Client: The target is an SRPBCC family protein from Arsenicicoccus.

Target sequence: MHELPGTVSHDDGLTLTVTRDLSIPVEELWSWITEPDRTAQWYGPWSGDGRVGATVQVTMTSEEGSPTMGMRITECSPPHRLGLASEAPPPFAWPLALQCAKSEGGSSITLHHTQIPAEMSLGDIGPGWEFYLDHLVCAIEGREAPPFEDYVQDLAEPYASHA

Starting minibinder: MKENYTANEIVDLYEEGKITQEQFIKLINEYAQRSFKKGRVSFYLSPYAVYLYRQSEKLSEKEKQEIIEIIIKLVKKGR

Co-folded model of the target and the binder:
């Protein structure tokens, strides 16, 4: 599998943008980022009240120790946009958006991670998001994704030098 | 007497006063670096740990402690 690096912009700190194309309809893609049984297959299951302003608990089963993290839902516009932020205070709040769009071949998903401090290395961030979005695609398509080691090996240096 | 402290062990040692702030910063970065080398995902923690290590001489004591508290909170969420 060839992983394309995301894009980096410099508006309000660093913004990392990662996109994947999929052959399923956008409404089905939306279910893969919102339904706990489906998120469990690529990121982790979640629980709680799934409304804007609420914090849901996500168990990140691919991470060492399977940590459970609070993620506040900041936007929810089905089937197109899910906004999230971590519990950490600024500048570590990790404002995230997942944008789902209809396309001629089915759909696409774009992750935006904004307000990344310039002092952070994207070599420590980019590989992780590429890994998780590939796991999403692979779960949808019913195939295995590469191990995280491959993402670090292939992408840490390109991302670290992209700033 | 192991080389490979887990994130939970590092937090426990720090909160028990058995390691210093400087030792905590070093050990949590080593945990993050080992996770990369072994292909283990530590994405929820590693950017904070590496940032703290790389910036430790530039950060004030207050700033370092704020980031340490974030790291401790994140590690405890993994329990």
């Amino acid at each position: 599998m060839h992983e394309l690096p995301g894009t980096v912009s410099h508006d309000d700190g660093l913004t990392l943008t990662v996109t994947r194309d999929l052959s399923i309809p956008v409404e089905e893609l939306w279910s893969w980022i919102t339904e706990p049984d489906r998120t469990a297959q690529w990121y982790g299951p979640w629980s709680g009240d799934g409304r804007v302003g609420a914090t849901v608990q996500v168990t990140m089963t691919s991470e060492e120790g399977s940590p459970t993290m609070g993620m506040r839902i900041t936007e929810c516009s089905p089937p197109h946009r899910l906004g999230l932020a971590s519990e950490a205070p600024p500048p570590f709040a990790w404002p995230l958006a997942l944008q789902c769009a209809k396309s001629e071949g089915g759909s696409s998903i774009t992750l935006h991670h904004t307000q990344i401090p310039a002092e952070m290395s994207l070599g420590d961030i980019g590989p992780g998001w590429e890994f998780y979005l590939d796991h999403l695609v692979c779960a949808i398509e019913g195939r295995e994704a590469p191990p995280f080691e491959d993402y670090v090996q292939d992408l840490a240096e390109p991302y670290a030098s992209h700033a | 007497m192991k080389e490979n402290y887990t994130a939970n062990e590092i937090v426990d040692l720090y909160e028990e006063g058995k390691i210093t702030q400087e030792q905590f910063i070093k050990l949590i970065n080593e945990y993050a670096q080992r996770s990369f080398k072994k292909g283990r995902v530590s994405f929820y923690l590693s950017p904070y740990a590496v940032y703290l290590y790389r910036q430790s001489e530039k950060l004030s004591e207050k700033e370092k402690q704020e980031i340490i508290e974030i790291i401790i909170k994140l590690v405890k969420k993994g329990r």

Consultant: Every structure and binding outcome here is a prediction, with no measurement behind it.

Client: Is the binder substitution F43H tolerated without loss of affinity?

Consultant: Yes, predicted affinity is about unchanged. In a binder loop, Phe43 nestles against the target's Trp94, Ile125, Gly128, Trp129 and Tyr132. Histidine gives up Tyr132 but hydrogen-bonds to the Ile125 backbone, plausibly an even trade. The starting sequence remains the working design.

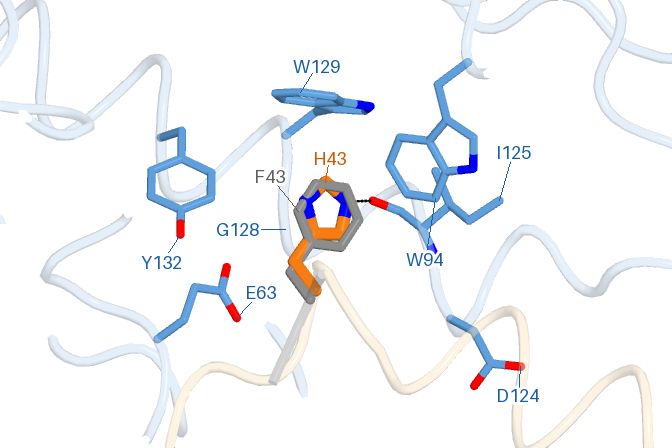
F43H, with the old side chain gray, the new one orange, and target residues including Trp94, Ile125 and Tyr132 blue. Each close-up shows one of several predicted models, with close polar atoms joined by dashes; the text follows the consensus of the predictions, so the two can differ.

Client: Is binding lost with F43W and K77L together?

Consultant: No, it's predicted to be preserved. Trp43 keeps phenylalanine's contacts and adds hydrogen bonds to the target backbone at Asp124 and Ile125. In binder helix 4, Leu77 touches the target's Met69, but Lys77's backbone bond to target Thr68 is gone. Neither substitution is kept.

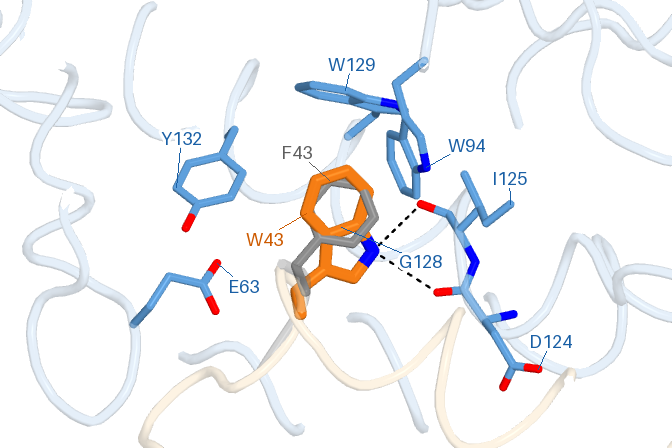
F43W beside target Trp94, Asp124, Ile125 and Tyr132.

Client: If the working design acquires K77F, which way would binding move?

Consultant: Probably nowhere; the prediction stays flat. Phenylalanine still rests against target Thr68 without the backbone hydrogen bond, suggesting that bond is dispensable. Lys77 stays.

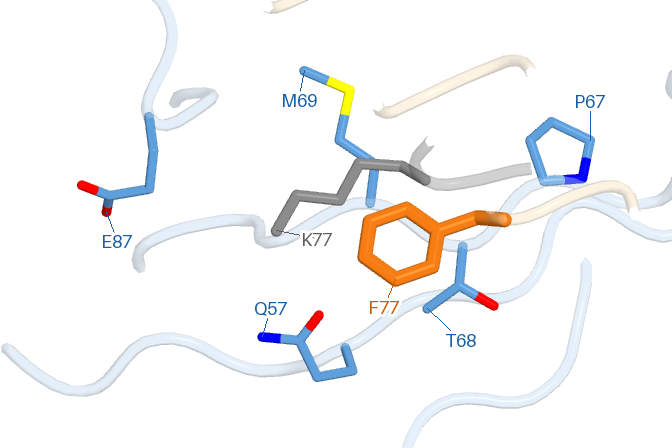
K77F near target Pro67, Thr68 and Met69.

Client: Would I67V with I70V disrupt binding?

Consultant: No, modelled binding looks undisturbed. Both helix 4 side chains get shorter but remain hydrophobic. Val67 still reaches target Phe92, while Val70 loses it and retains target Pro89. The candidate isn't adopted.

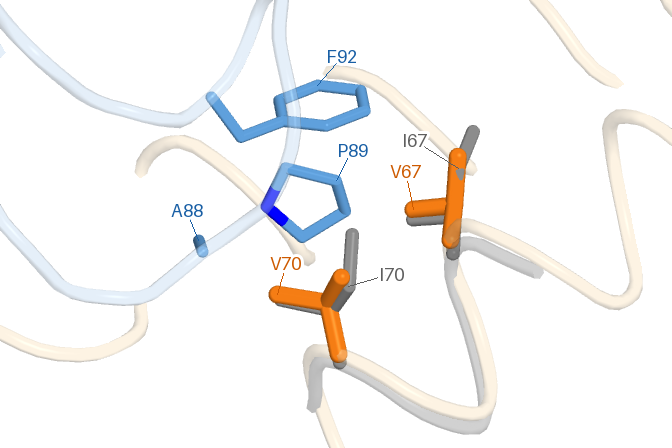
I67V and I70V with target Ala88, Pro89 and Phe92.

Client: Is V41T tolerated?

Consultant: Yes, with computed affinity about the same. The binder's loop residue Val41 touches target Ser62, Glu63, Phe131 and Phe148 and shares a backbone hydrogen bond with Glu64. The more polar threonine only grazes this area. Binder Arg40 also loses its salt bridge to target Glu64, and binder Tyr48 its hold on target Trp94. The contacts don't explain why this costs so little. Val41 stays.

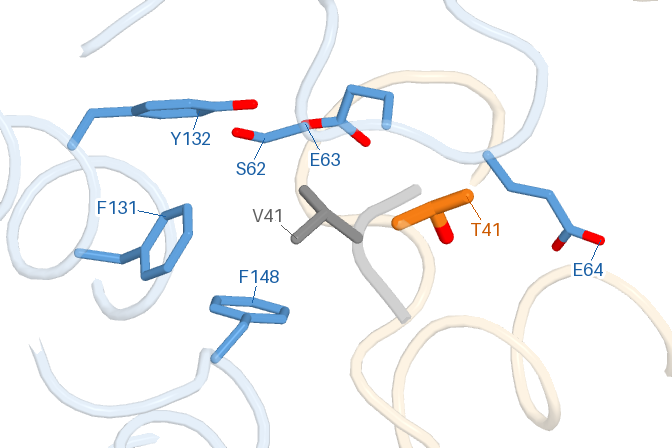
V41T among target Glu63, Glu64, Phe131 and Phe148.

Client: Is binding lost with Q55N?

Consultant: Yes, predicted binding declines. Gln55, in binder helix 3, lies against target Glu119. Asparagine may be too short to reach, but this candidate can't be placed reliably on the target, so that is a guess. Gln55 is retained.

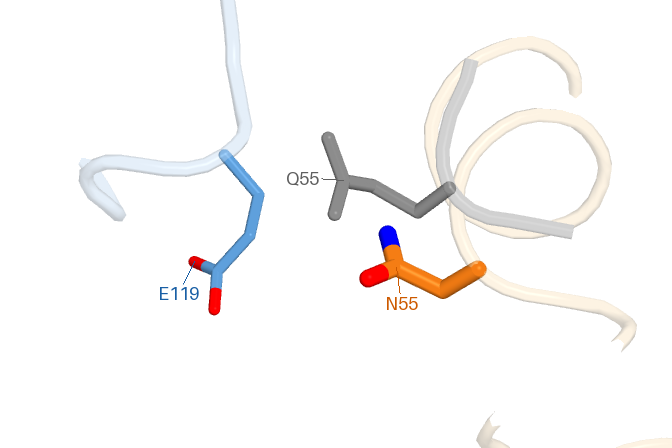
Q55N with target Glu119.

Client: Suppose the working design takes on Y44G. Where does binding go?

Consultant: Downward, the prediction says, so Tyr44 stays. This helix 3 residue contacts the target's Met60, Glu63 and Pro67. Glycine removes the ring and may loosen the helix, though there is no dependable bound structure to confirm either explanation.

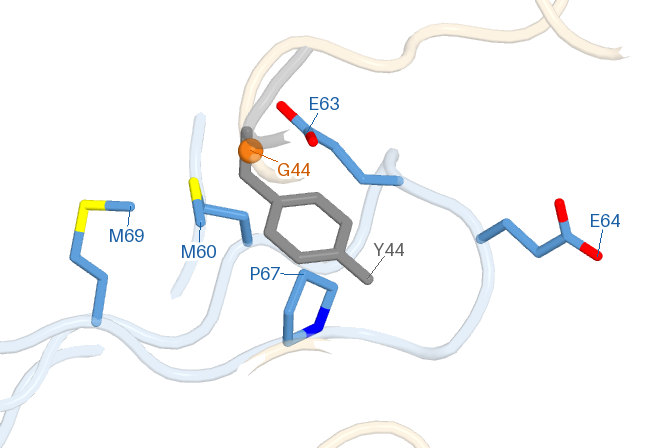
Y44G near target Met60, Glu63 and Pro67.

Client: Would G39N disrupt binding?

Consultant: Yes, binding is expected to suffer. Gly39, in the binder loop, only brushes target Phe148 and Glu149, and the candidate's placement is uncertain, so contacts offer no explanation. Perhaps the loop benefits from glycine's backbone freedom. The working design is unchanged.

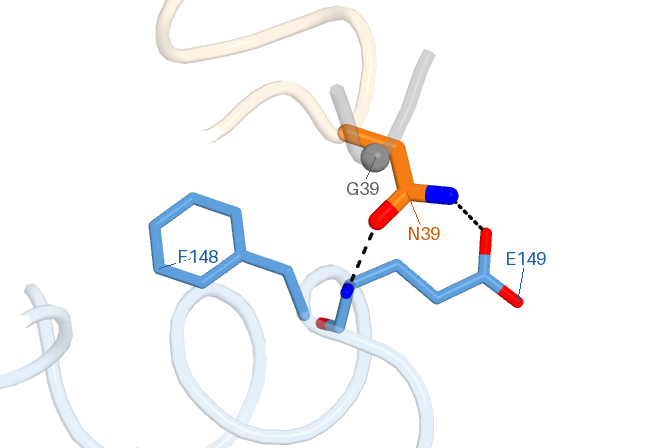
G39N beside target Phe148 and Glu149.

Client: Can the binder take Y51F without losing affinity?

Consultant: Yes, predicted affinity holds level. Either ring in helix 3 meets target Phe92, Glu119 and Met120, so the hydroxyl seems unnecessary. Binder Tyr48 stops packing against target Trp94 and binder Lys77 loses its backbone bond, at no evident cost. Tyr51 stays.

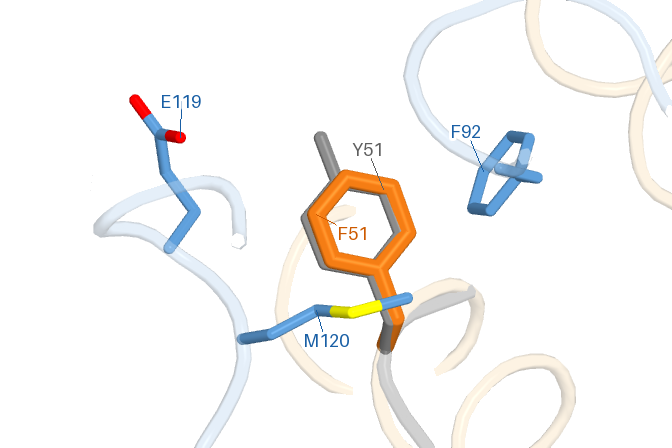
Y51F with target Phe92, Glu119 and Met120.

Client: Is binding lost when F43H comes with G78S?

Consultant: No, it's predicted to be gained, and this candidate becomes the working design. His43 again bonds to the target's Ile125 backbone. In helix 4, Ser78 settles against target Gly65 and Pro67, which glycine hardly reached, while binder Arg54 loses its salt bridge to target Asp124. Since F43H alone is neutral, serine probably makes the difference, by itself or together with histidine.

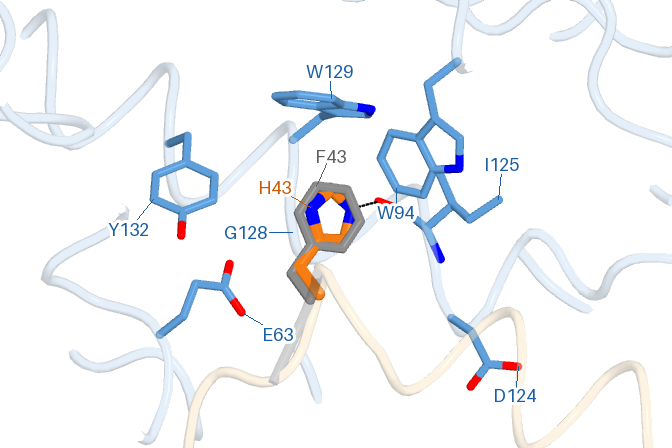
F43H among target Trp94, Ile125, Gly128 and Trp129.

Client: If that design acquires V41W, H43F and Y48W, which direction would binding move?

Consultant: Most likely downward, as modelled. Trp41 touches target Asp124 and Phe148 but loses the backbone bond to Glu64. Phe43 forfeits the bond to target Ile125, and Trp48, in helix 3, lacks tyrosine's bonds to target Phe92 and Trp94. The binder's Arg54 salt bridge returns as Arg40's disappears. The lost hydrogen bonds may matter, but no single substitution can be blamed, and none is kept.

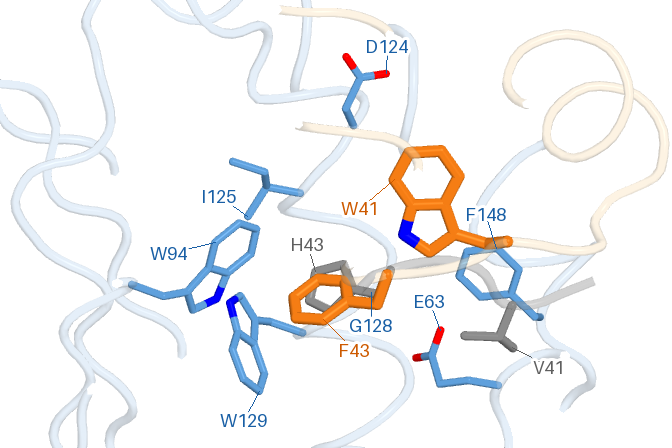
H43F and V41W with target Glu63, Trp94, Asp124 and Phe148.

Client: Would V41F alone disrupt binding?

Consultant: Yes, computed binding weakens. Phenylalanine keeps valine's contacts and adds target Ser62, Gly128 and Tyr132. However, binder Ser35, Ser42 and Lys77 lose their hydrogen bonds to target Glu64, Glu63 and Thr68, respectively. In this setting, fitting the ring may cost more than it returns. The candidate is set aside.

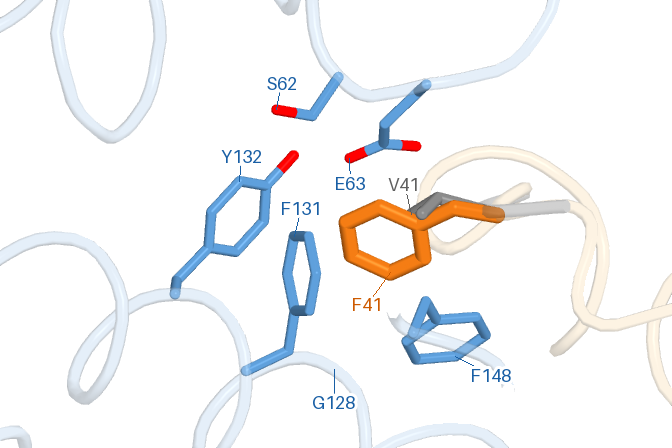
V41F among target Gly128, Phe131, Tyr132 and Phe148.

Client: Is V41F tolerated alongside S46H and K77S?

Consultant: Yes, and predicted affinity even improves greatly, so all three enter the working design. Phe41 again meets the target's aromatic Phe131, Tyr132 and Phe148. In helix 3, Ser46 had no consistent partner, whereas His46 touches and hydrogen-bonds to target Asp124. Ser77 lies against target Pro67 and Thr68, bonding to the latter's backbone. Because V41F alone is unfavorable, one or both companions seem necessary, but their shares can't be separated.

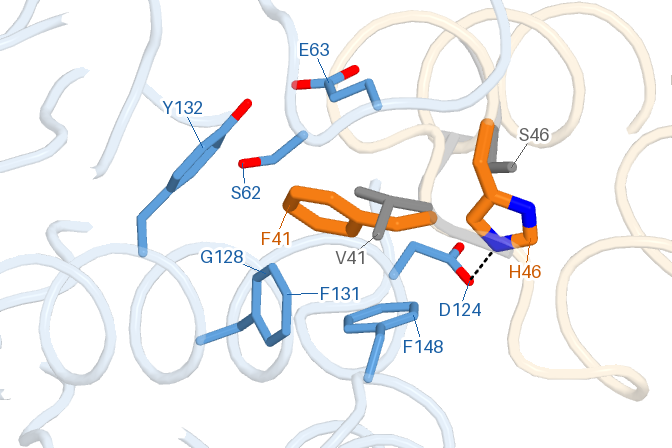
V41F and S46H with target Asp124, Phe131, Tyr132 and Phe148.

Client: Is binding lost with G39H and F41S?

Consultant: Yes, predicted binding falls sharply. His39 gains contact with target Glu149 and Val152. Ser41 hydrogen-bonds to target Glu63 but loses Gly128, Phe131, Tyr132 and the Glu64 backbone bond. Vacating that aromatic patch is a plausible cause, although replacing Gly39 may contribute too. Neither is carried forward.

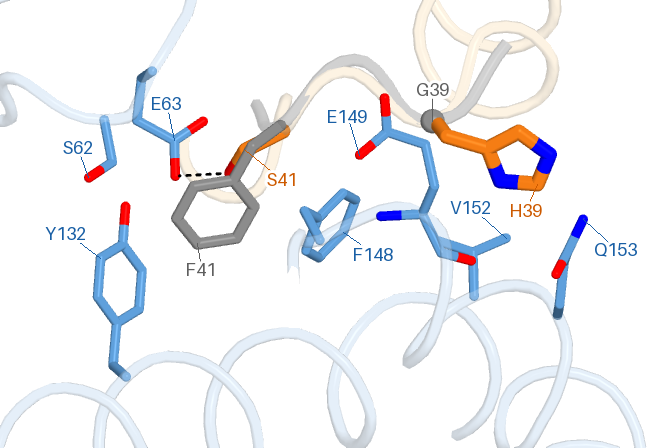
F41S and G39H near target Glu63, Phe148, Glu149 and Val152.

Client: Were the working design to acquire I70F, where would binding head?

Consultant: Upward, by the prediction, and Phe70 is kept. In the working design, Ile70 touches only target Ala88. The larger ring spans Met69, Ala88 and Pro89, probably covering this hydrophobic surface better. Binder Tyr48 also gains contact with target Ala88 and Pro89, though the binder's Tyr51 and Glu66 lose some packing.

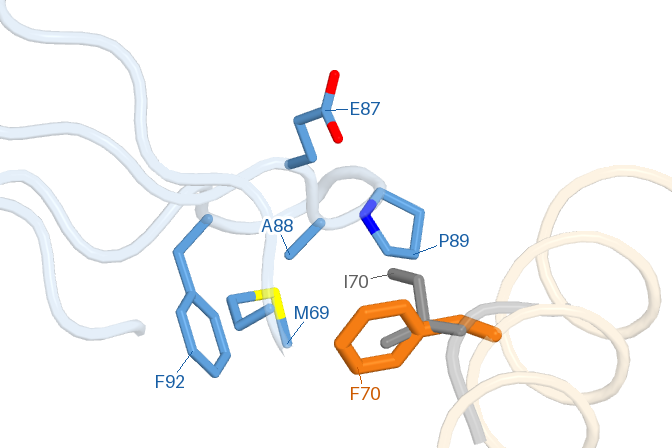
I70F beside target Met69, Ala88 and Pro89.

Client: Would Y48A disrupt binding?

Consultant: No, it enhances modelled binding and joins the working design. Tyr48 contacts target Ala88, Pro89 and Phe92, with hydrogen bonds to the backbone there, while alanine merely touches Phe92. But binder Ile67 and Phe70 now reach target Phe92, and binder Glu66 regains target Pro89. The smaller side chain may let helix 4 sit closer to this target loop.

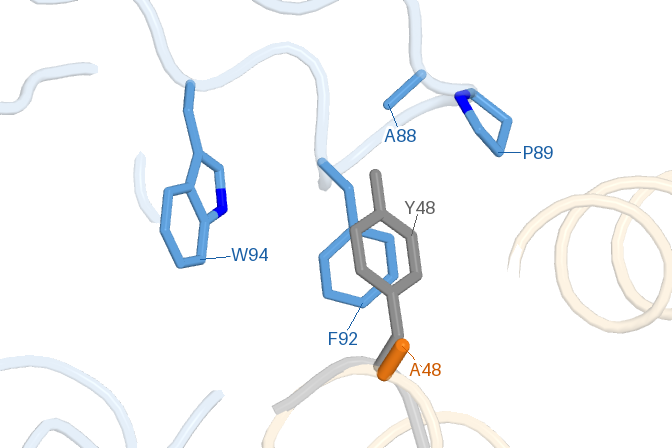
Y48A with target Ala88, Pro89, Phe92 and Trp94.

Client: Are F36W, Q55K and S78I tolerated together?

Consultant: No, affinity is predicted to drop. In binder helix 2, Trp36 keeps target Phe148 and Val152 but exchanges Ala156 for Asp124. Lys55 adds a salt bridge with target Glu119, and Ile78 reaches target Pro67 as well as Gly65. These contacts don't account for the decline or identify a culprit. The candidate is dropped.

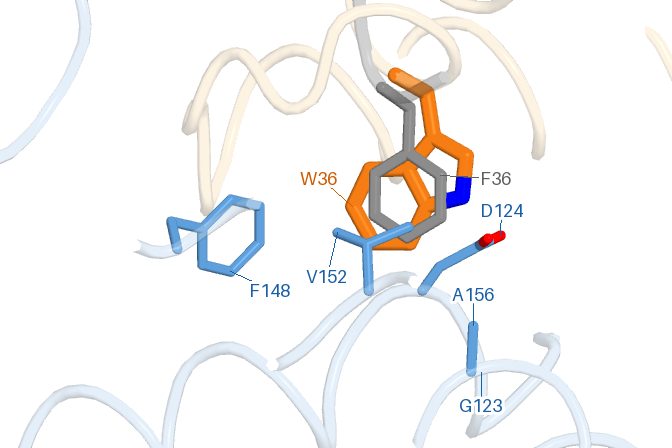
F36W near target Asp124, Phe148, Val152 and Ala156.

Client: Which design is best overall?

Consultant: The one carrying V41F, F43H, S46H, Y48A, I70F, K77S and G78S. It is predicted to bind far better than the start, and its interface is modelled with confidence.

Final sequence: MKENYTANEIVDLYEEGKITQEQFIKLINEYAQRSFKKGRFSHYLHPAAVYLYRQSEKLSEKEKQEIIEFIIKLVKSSR

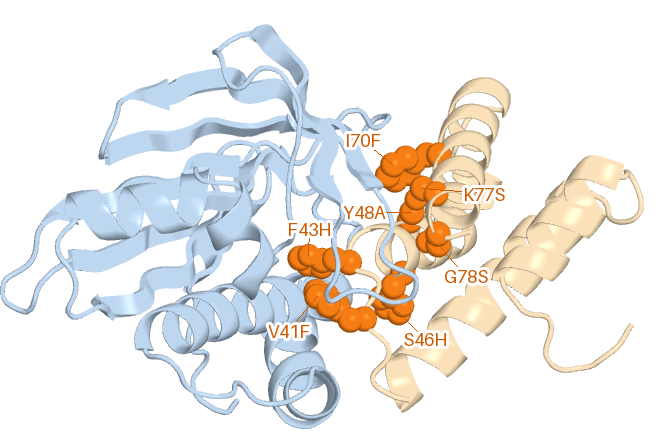
The final complex, with the target pale blue, the binder pale orange and side chains that differ from the start as orange spheres.

Client: So what does this target want from a binder?

Consultant: The predictions favor aromatic rings on its hydrophobic patches. Binder Phe41 covers target Phe131, Tyr132 and Phe148, with binder Phe36 nearby on Phe148 and Val152. Binder Tyr44 meets the target's methionines and Trp94, and binder Phe70 lies along the target loop from Ala88 to Phe92. Binder position 51 accepts tyrosine or phenylalanine, while 48 does better as alanine, at least with Phe70 present.

They also favor well-placed polar side chains: binder His43 bonding to the target's Ile125 backbone, His46 to target Asp124, and serines at 77 and 78 beside target Thr68 and Gly65. These help as combinations, and Phe41 is favored only in the company of His46 and Ser77.

They argue against stripping the binder's Tyr44 to glycine, shortening Gln55 to asparagine or replacing Gly39, and candidates with serine or tryptophan at 41 also fare worse. Extra contacts alone don't guarantee better predicted binding, so judge each side chain by what it lets its neighbors do as well.